The target is a DUF3077 domain-containing protein from Pseudomonas, possibly just one domain of it.

Target sequence: MEITMKKMVPDPPTDLNSPRYTFPPHLPREQALLYAAKLMESLTKASDKYLNAKTDEAATSALDELARPTDLLAAVLIHLQNLERAR

Starting antibody Fv, with heavy (HC) and light (LC) chains each numbered sequentially: VH: EVQLVESGAEVKKPGSSVKVSCMASGGSLDYYFVSWVRQAPGQGLEWMGGIIPILEYINYAQKFQGRVTITADASTSTVYMELSSLRSEDTAVYYCARDSERHSSSSGSGGMDVWGQGTTVTVSS VL: QSALTQPASLSGSPGQSITISCSGSSSNGMGDGDVSWYQQHPGKAPKLIIYDDSKRPSGVSDRLSGSKSGTTASLTISGLQAEDEADYYCSSLDSSYKAVFGGGTKLTVL

Computed backbone of the complex, before any changes:
């Protein structure tokens, strides 16, 4: 019933149980944590661009920049979650 | 619209190395898995490996492990592939390709939706 | 050597339908990976025609359809036209999360 609602949200993050990208199971926890840190930095920079935007075009561009690191971060978090379940 | 432009054709001697570049225009490659795929004359497509540039996450095909190096330069939106210890069997067209970004919340990445024009590498004896 | 098996060649007459098979196993490319299909005309780069087993990118004719059942994927081209004469490749991820291609099918329209 609600599947069509996902099309109304611009560049939405993927469902954490269904990631857009899948990392192989042997990716070490430490590497995955490093990836998460890099992606959080990217999200912070895009958020700062949004807060400092001087025009509607700049604000829209900054919001669009959030989608890509969000998708990768979701994949990294699912990987970390899977590592926890296997312990 | 994103386009991928590869470097020009190369003629190389056996035992040398080649480095092919793939530059994006109209968009960034930073958050995408970018693959290298080759095709020898009259043969099929062969995946060599790829990279997510922002992470420097790299996945190589086992066949090329140890001979291929894939890198990226975010400042120029460019991905590189270097193949060392060249042999006549490495004569092929080398393509870069970007995985599609999907907005439907389905799992996994889509197919390779944007391809470079291909770089012909000839290894002559 | 391809982990995904396709017929080397197929032919059909204009207006007919043809189906190209792509067979693997859960360990060599048909496990958890979604199947994509590529069309390649001579001298050209490959073009994505099907992703996620059955979805078409924008601009790809609805005469082309994809499906997957078990470890076999299929590409069906209906209403065959001269422009469909090309090489066709399936692709998936193997159990080590590496992309693999089928050996390719040369489609001739007679």
């Amino acid at each position: 019933m609600e599947i069509t609602m996902k099309k109304m949200v611009p560049d939405p993050p993927t469902d954490l149980n269904s990631p857009r990208y899948t990392f192989p199971p042997h990716l070490p926890r430490e590497q995955a944590l490093l990836y998460a840190a890099k992606l959080m930095e990217s999200l912070t920079k895009a958020s700062d661009k949004y807060l400092n935007a001087k025009t509607d075009e700049a604000a829209t561009s900054a919001l669009d920049e959030l989608a890509r690191p969000t998708d990768l971060l979701a994949a990294v978090l699912i990987h970390l979650q899977n590592l926890e379940r296997a312990r | 619209e994103v386009q991928l432009v590869e470097s020009g054709a190369e003629v190389k001697k056996p035992g040398s190395s080649v480095k092919v570049s793939c530059m994006a225009s109209g968009g960034s490659l930073d958050y995408y898995f970018v693959s290298w795929v080759r095709q020898a004359p009259g043969q099929g497509l062969e995946w060599m490996g790829g990279i997510i540039p922002i992470l420097e996450y790299i996945n190589y095909a086992q066949k090329f492990q140890g001979r291929v190096t894939i890198t990226a330069d975010a400042s120029t939106s460019t991905v590189y592939m270097e193949l060392s210890s060249l042999r006549s069997e490495d004569t092929a067209v080398y393509y870069c390709a970007r995985d599609s970004e999907r907005h439907s919340s389905s799992s996994g990445s889509g197919g390779m939706d944007v391809w470079g024009q291909g770089t012909t590498v000839t290894v002559s004896s | 050597q391809s982990a995904l098996t396709q017929p080397a060649s197929l032919s059909g007459s204009p207006g007919q339908s043809i189906t190209i098979s792509c067979s693997g196993s859960s360990s060599n490319g048909m496990g958890d990976g979604d199947v994509s299909w590529y069309q390649q005309h001579p001298g050209k780069a490959p073009k994505l025609i099907i992703y996620d087993d059955s979805k078409r990118p924008s601009g790809v004719s609805d005469r082309l359809s994809g499906s997957k059942s078990g470890t076999t994927a299929s590409l069906t081209i209906s209403g065959l036209q001269a422009e469909d004469e090309a090489d066709y490749y399936c692709s998936s991820l193997d159990s080590s999360y590496k992309a693999v291609f089928g050996g390719g099918t040369k489609l001739t329209v007679l």

All structures here are predicted, and every binding outcome is computed from them rather than measured.

The first variant carries LC p.Tyr97Trp in CDR-L3, which is predicted to strengthen binding. The tyrosine rests against Thr22, Pro24 and Pro25 in a target loop, and tryptophan keeps the same partners. Prolines stack well against aromatic rings, so the broader indole may cover them better. The pose also shifts, giving HC Glu101 a backbone hydrogen bond with target Arg68. This variant becomes the parent sequence.

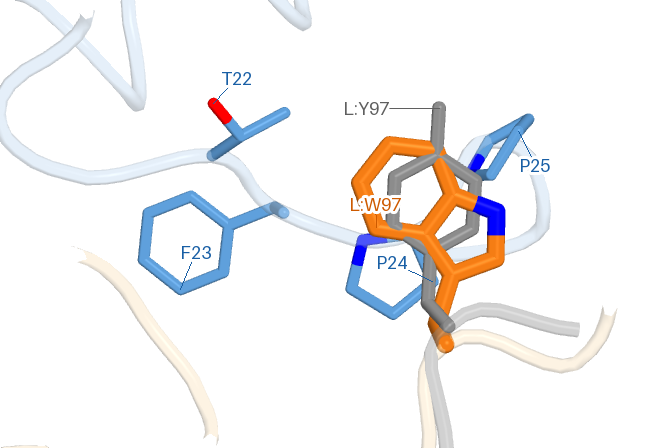
LC p.Tyr97Trp beside target Thr22, Phe23, Pro24 and Pro25, with the old side chain gray, the new one orange and target residues blue. Here and below, any dashes link polar atoms that lie close in one sampled model; only those that persist from model to model count as bonds in the text.

In terms of predicted binding, HC p.Tyr32Gly, p.Ser100Tyr, p.Arg102Leu and p.Ser104Ala together are a large step backward from the parent sequence. In CDR-H1, glycine removes the ring that lay against target Arg68. In CDR-H3, HC Tyr100 and Ala104 lose the serines' faint contacts. HC Leu102 does reach target Arg68, but the antibody sits in a different pose, and no single substitution can be blamed. The parent sequence stays.

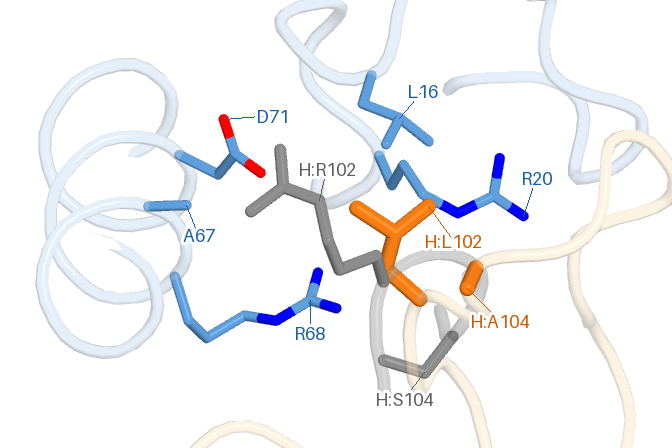
HC p.Arg102Leu and p.Ser104Ala, with target Leu16, Arg20, Ala67, Arg68 and Asp71.

With LC p.Asp52Glu in CDR-L2, the antibody is expected to bind about as before. The aspartate only grazes target Ser18, and the longer glutamate finds no lasting partner. The pose shifts and HC Glu101 loses its backbone hydrogen bond with target Arg68, at no evident cost. LC position 52 seems peripheral, and the substitution is not kept.

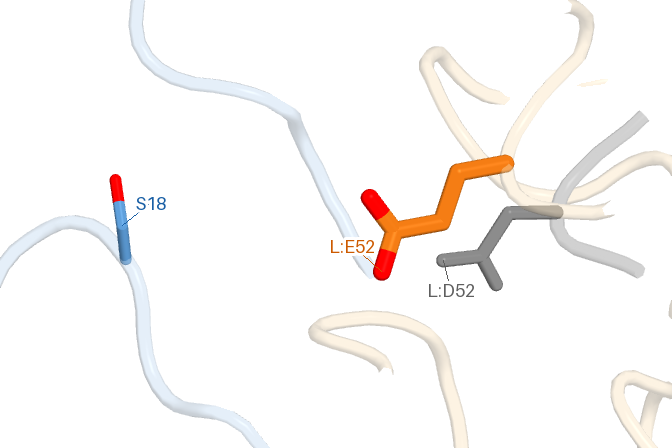
LC p.Asp52Glu, with target Ser18.

What HC p.Tyr31Phe and p.Tyr32Gln, with LC p.Lys55Gln and p.Trp97Tyr, do to modelled binding is weaken it. In CDR-H1, HC Phe31 preserves the tyrosine's packing against target Leu39, Ser42, Arg68, Pro69 and Leu72, but loses its hydrogen bonds with Ser42 and Arg68. HC Gln32 hardly reaches target Arg68, and LC Gln55 loses a marginal contact with target Ser18. HC Glu101 trades its backbone hydrogen bond with target Arg68 for a salt bridge. Undoing the favorable tryptophan may explain part of the decline, so the missing hydroxyl's cost is unclear. None is retained.

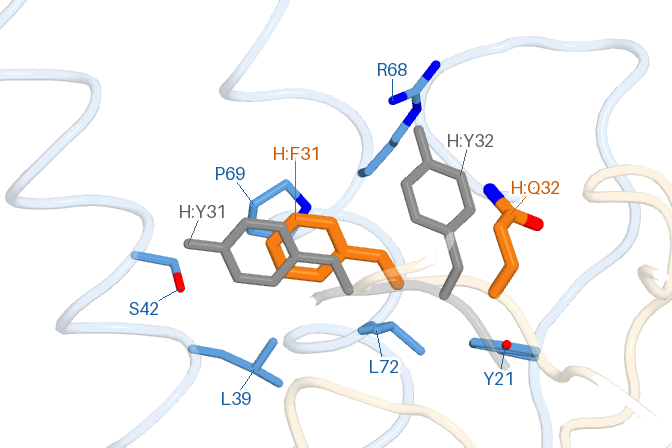
HC p.Tyr31Phe and p.Tyr32Gln, with target Tyr21, Leu39, Ser42, Arg68, Pro69 and Leu72.

Combining HC p.Leu55Tyr, p.Glu101Trp and p.Ser106Gln with LC p.Trp97Leu presumably makes the binder far inferior to the parent sequence. The complex cannot be modelled reliably, so only the old contacts are informative. HC Leu55, in CDR-H2, nestles among target Phe23, Tyr35 and Leu39, where tyrosine may be too bulky. HC Glu101 and Ser106 hydrogen-bond with target Arg68 and Thr22, respectively, and LC Trp97 covers the target prolines. All these sites change at once, and the variant is dropped.

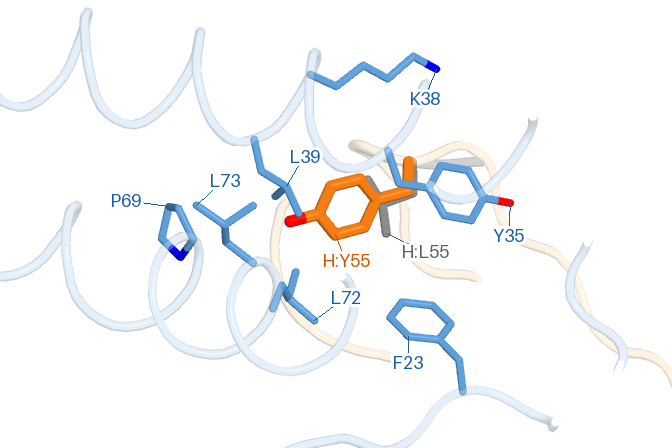
HC p.Leu55Tyr laid onto the parent sequence's pose, with target Phe23, Tyr35, Lys38, Leu39, Pro69, Leu72 and Leu73.

HC p.Ser106Val, in CDR-H3, leaves predicted binding essentially as it is. Serine hydrogen-bonds to the backbone of target Thr22, whereas valine lies against Tyr21, Thr22 and Phe23. HC His103 also gains contact with target Arg20. The new packing plausibly offsets the lost bond, suggesting that this position accepts either polar or nonpolar side chains. The parent sequence keeps serine.

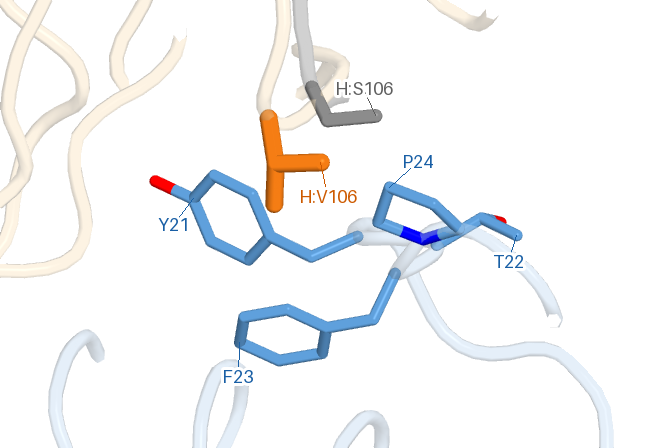
HC p.Ser106Val, with target Tyr21, Thr22, Phe23 and Pro24.

For computed binding, the set of HC p.Tyr31Asn, p.Tyr32Leu, p.Phe33Leu and p.Ser100Lys is a major setback. HC Asn31 still hydrogen-bonds to target Ser42, but of the tyrosine's broad packing only the Pro69 contact survives. HC Leu32 loses target Arg68, which HC Leu33 and Lys100 merely brush, and the antibody docks differently. Stripping CDR-H1 of its aromatic rings is a likely cause, and the set is discarded.

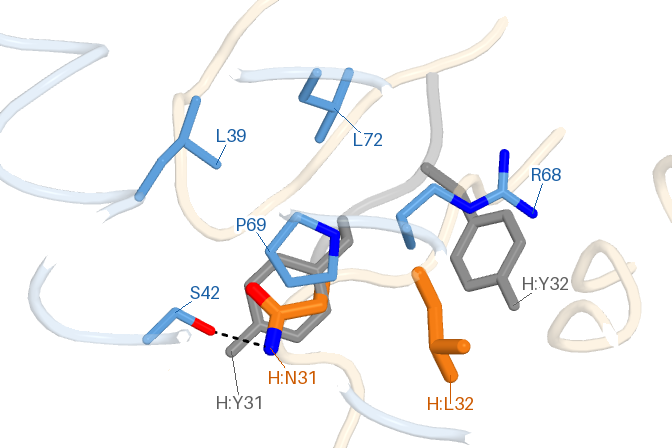
HC p.Tyr31Asn and p.Tyr32Leu, with target Leu39, Ser42, Arg68, Pro69 and Leu72.

Given HC p.Ile54Phe and p.Arg102Glu, the antibody is predicted to bind more readily. In CDR-H2, isoleucine only skims helical target residues Lys38, Leu39 and Ser42. Phenylalanine settles against them and adds a backbone hydrogen bond with Lys38, although HC Tyr31 loses packing with target Ser42, and HC Leu55 with target Phe23. HC position 102 moves from grazing target Ala67 and Asp71 to grazing Arg20, whose charge could suit glutamate. The ring offers the more visible explanation, but neither substitution is tested alone. Both enter the parent sequence.

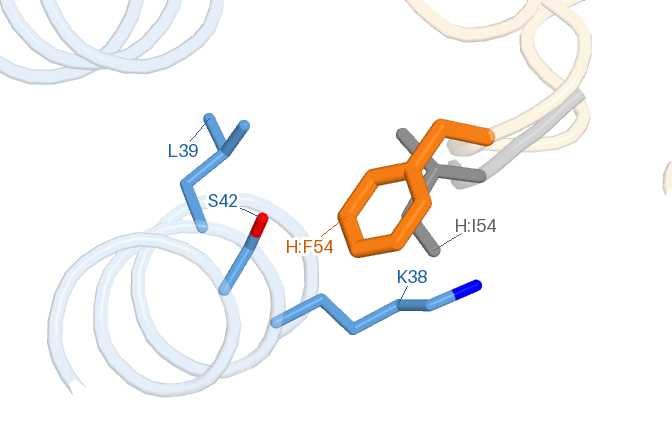
HC p.Ile54Phe, with target Lys38, Leu39 and Ser42.

The effect of HC p.Ile52Phe, in CDR-H2, is to weaken predicted binding sharply. Isoleucine contacts target Phe23 and Leu72, while phenylalanine exchanges Phe23 for Tyr21 and the pose shifts. HC Leu55 regains target Phe23, but HC Tyr57 loses it, and both HC Tyr31 and Leu55 leave target Leu39. In this background, the larger ring seems to rearrange its neighbors without enough compensation. Isoleucine stays.

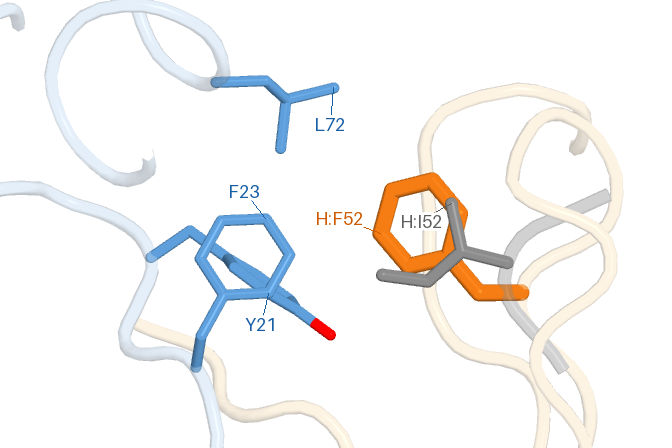
HC p.Ile52Phe, with target Tyr21, Phe23 and Leu72.

Pairing HC p.Tyr31Asp with p.Leu55Asp is expected to make the binder much inferior to the parent sequence. No trustworthy pose emerges. The original side chains cover a largely nonpolar target surface, HC Tyr31 at Leu39, Pro69 and Leu72, and HC Leu55 at Tyr35 and Leu39. Short, charged aspartates probably cover it poorly and are costly to pull out of water. Neither is carried forward.

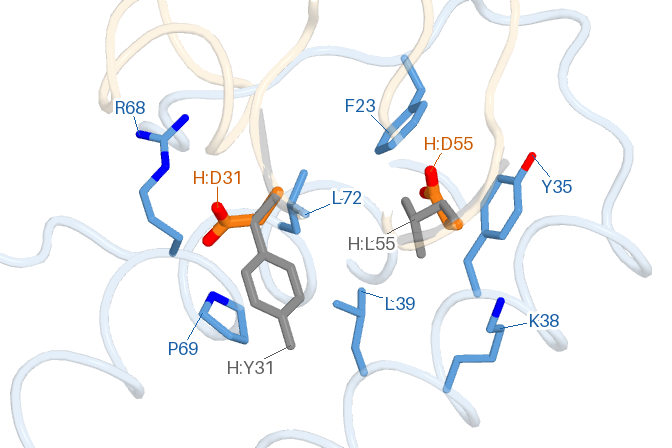
HC p.Tyr31Asp and p.Leu55Asp laid onto the parent sequence's pose, with target Phe23, Tyr35, Lys38, Leu39, Arg68, Pro69 and Leu72.

HC p.Phe54Trp leaves modelled binding about the same. Tryptophan holds on to target Lys38 and adds hydrogen bonds with its backbone and with Ser42, but gives up phenylalanine's packing against Leu39 and Ser42. As the pose shifts, HC Tyr31 recovers packing with target Ser42. Gains and losses apparently balance, so either ring seems to suit this spot. The parent sequence keeps phenylalanine.

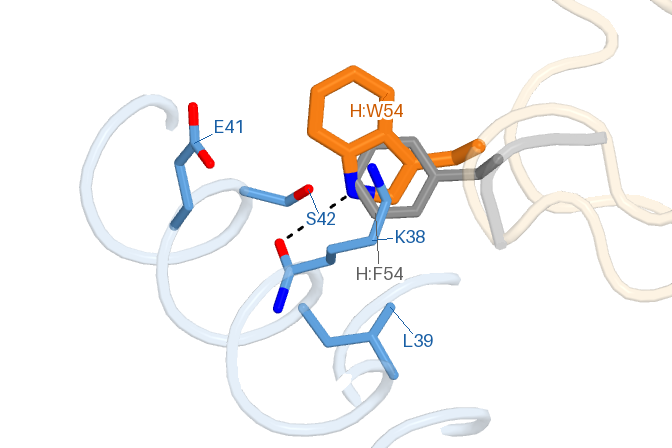
HC p.Phe54Trp, with target Lys38, Leu39, Glu41 and Ser42.

In predicted binding, HC p.Leu55Phe with p.Ser100Gly is a step backward. HC Phe55 adds target Phe23 and Leu72 to leucine's partners, Tyr35 and Leu39, while HC Ile52 loses target Leu72. HC position 100 remains only loosely near target Arg68. The ring may crowd its neighbor, or glycine may loosen CDR-H3. Either way, touching more residues does not guarantee a gain, and the pair is left behind.

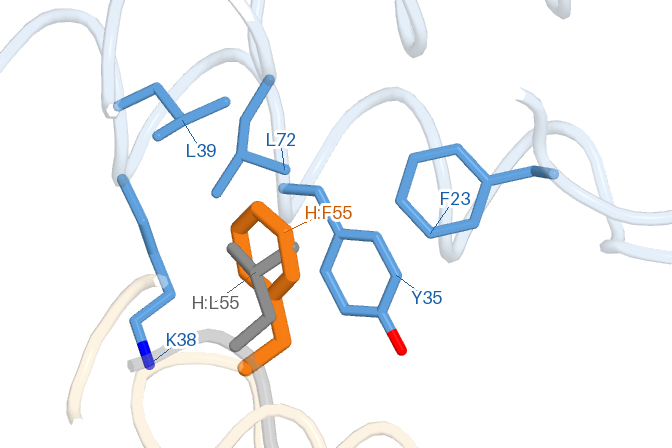
HC p.Leu55Phe, with target Phe23, Tyr35, Lys38, Leu39 and Leu72.

Carrying HC p.Tyr31His and p.Tyr32Ile, the antibody is expected to bind less readily. Histidine imitates much of HC Tyr31, keeping the hydrogen bond to target Ser42 and the packing with Arg68, Pro69 and Leu72, but it misses Leu39. HC Ile32 only skims target Tyr21 and Arg68. A flat ring can lie along an arginine in a way that branched isoleucine cannot, which may contribute to the loss. Both tyrosines stay.

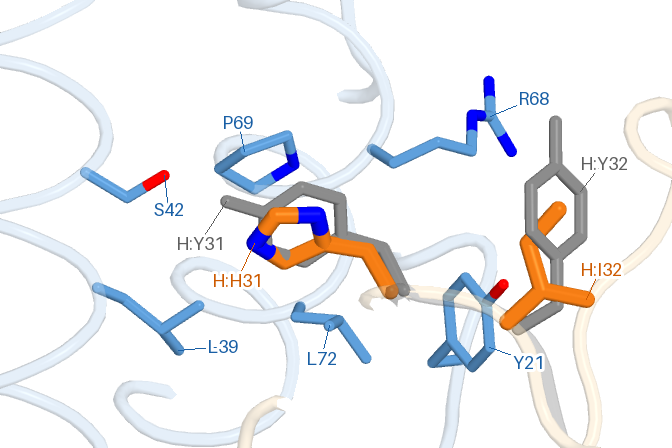
HC p.Tyr31His and p.Tyr32Ile, with target Tyr21, Leu39, Ser42, Arg68, Pro69 and Leu72.

What HC p.Phe54Glu, p.Leu55Glu, p.Glu56Leu and p.Glu101Ser do to computed binding is weaken it greatly. The prediction settles on no dependable arrangement. HC Glu56 and Glu101 have only glancing contacts beforehand, so suspicion falls on HC Phe54 and Leu55, which cover the target helix from Tyr35 to Ser42. Glutamates there would probably sacrifice nonpolar packing, even with target Lys38 nearby. The parent sequence is unchanged.

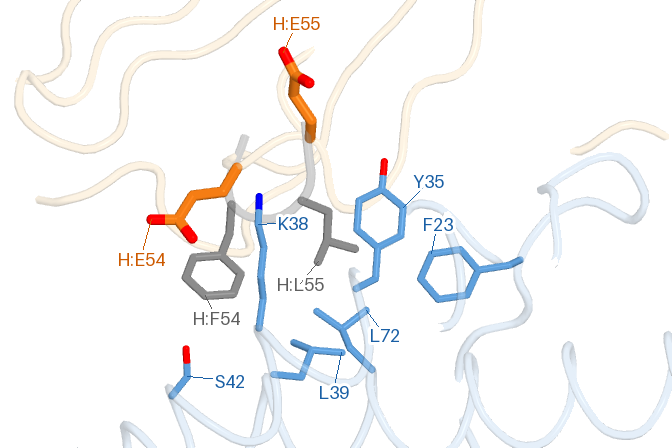
HC p.Phe54Glu and p.Leu55Glu, with target Phe23, Tyr35, Lys38, Leu39, Ser42 and Leu72.

Together, HC p.Ile52Phe and p.Ser106Met with LC p.Gly29Ile and p.Gly33Tyr presumably make the binder superior to the parent sequence. HC Phe52 again meets target Tyr21 and Leu72, with the same neighboring losses at Leu39 and Phe23. Now, however, HC Met106 replaces serine's backbone hydrogen bond to target Thr22 with packing across Tyr21, Phe23 and Pro24. HC Tyr32 gains a hydrogen bond to target Arg68, and HC Leu55 reaches target Phe23 and Leu72. Flexible methionine may supply the compensation that HC Phe52 lacked alone. The CDR-L1 substitutions make no stable target contact, but could act indirectly. All four join the parent sequence.

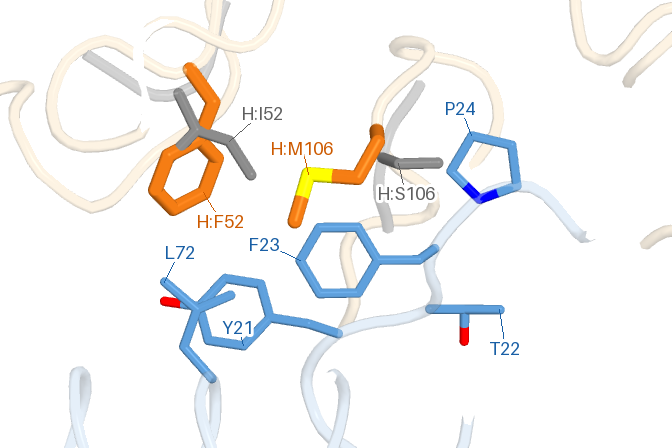
HC p.Ser106Met and p.Ile52Phe, with target Tyr21, Thr22, Phe23, Pro24 and Leu72.

HC p.Phe52Tyr markedly weakens predicted binding. The ring keeps target Leu72 but loses Tyr21, and the effect spreads to CDR-H1. HC Tyr31 loses target Leu72 and switches its backbone hydrogen bond from target Tyr21 to Arg68, while HC Tyr32 loses its own bond to Arg68. Since only a hydroxyl is added, the site seems too tight or too nonpolar for it. Phenylalanine stays.

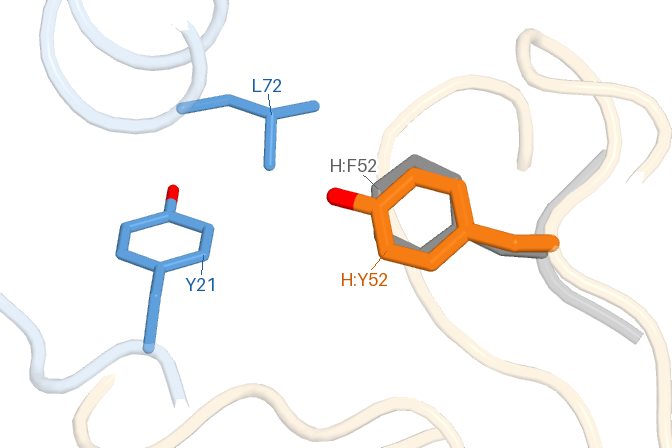
HC p.Phe52Tyr, with target Tyr21 and Leu72.

In terms of modelled binding, HC p.Tyr31Asp with p.Tyr32Leu is a long step backward. HC Asp31 forms a salt bridge with target Arg68, but abandons Ser42, Pro69 and Leu72. HC Leu32 gives up the tyrosine's packing and hydrogen bond with target Arg68. HC Leu55, HC Glu101 and LC Trp97 lose contacts too. The new charge pair appears a poor substitute for the rings, and the parent sequence stands.

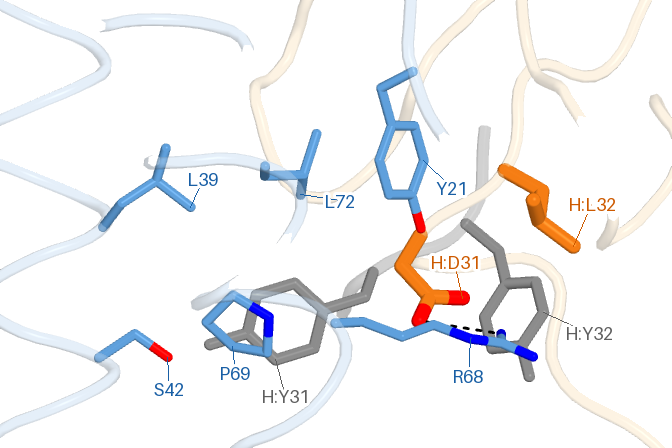
HC p.Tyr31Asp and p.Tyr32Leu, with target Tyr21, Leu39, Ser42, Arg68, Pro69 and Leu72.

The best design overall carries HC p.Ile52Phe, p.Ile54Phe, p.Arg102Glu and p.Ser106Met, plus LC p.Gly29Ile, p.Gly33Tyr and p.Tyr97Trp. It is predicted to bind far better than the starting antibody, through a confidently modelled interface.

Final sequence: VH: EVQLVESGAEVKKPGSSVKVSCMASGGSLDYYFVSWVRQAPGQGLEWMGGIFPFLEYINYAQKFQGRVTITADASTSTVYMELSSLRSEDTAVYYCARDSEEHSSMSGSGGMDVWGQGTTVTVSS VL: QSALTQPASLSGSPGQSITISCSGSSSNIMGDYDVSWYQQHPGKAPKLIIYDDSKRPSGVSDRLSGSKSGTTASLTISGLQAEDEADYYCSSLDSSWKAVFGGGTKLTVL

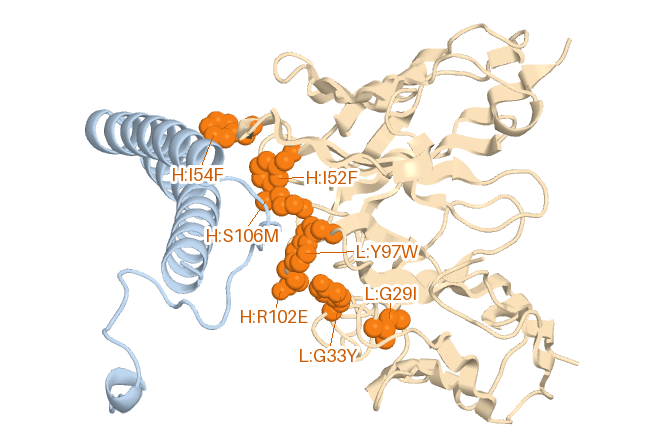
The whole final complex, with the target pale blue, the binder pale orange and side chains that differ from the start as orange spheres.

Along the target's helices, the predictions favor aromatic and nonpolar side chains with well-placed hydrogen bonds. HC Tyr31 covers target Arg68, Pro69 and Leu72 while bonding to Ser42, and HC Tyr32 and Glu101 hold target Arg68. HC position 54 suits phenylalanine or tryptophan beside target Lys38, and HC position 55 suits leucine among target Phe23, Tyr35 and Leu72. HC Phe52, against target Tyr21 and Leu72, is favored only alongside the substitutions that arrived with it.

Along the target's loop, the predictions favor LC Trp97 over the prolines and, in that same combination, HC Met106 across target Tyr21, Phe23 and Pro24. HC Tyr57 meets target Pro24 and Leu27, while HC His103 and Ser104 provide hydrogen bonds around target Arg20 and Thr22.

The predictions disfavor a hydroxyl on HC Phe52. They also weigh against replacing the CDR-H1 tyrosines, enlarging HC Leu55, or putting acids at HC positions 31, 54 and 55, although those substitutions are seen only in combinations.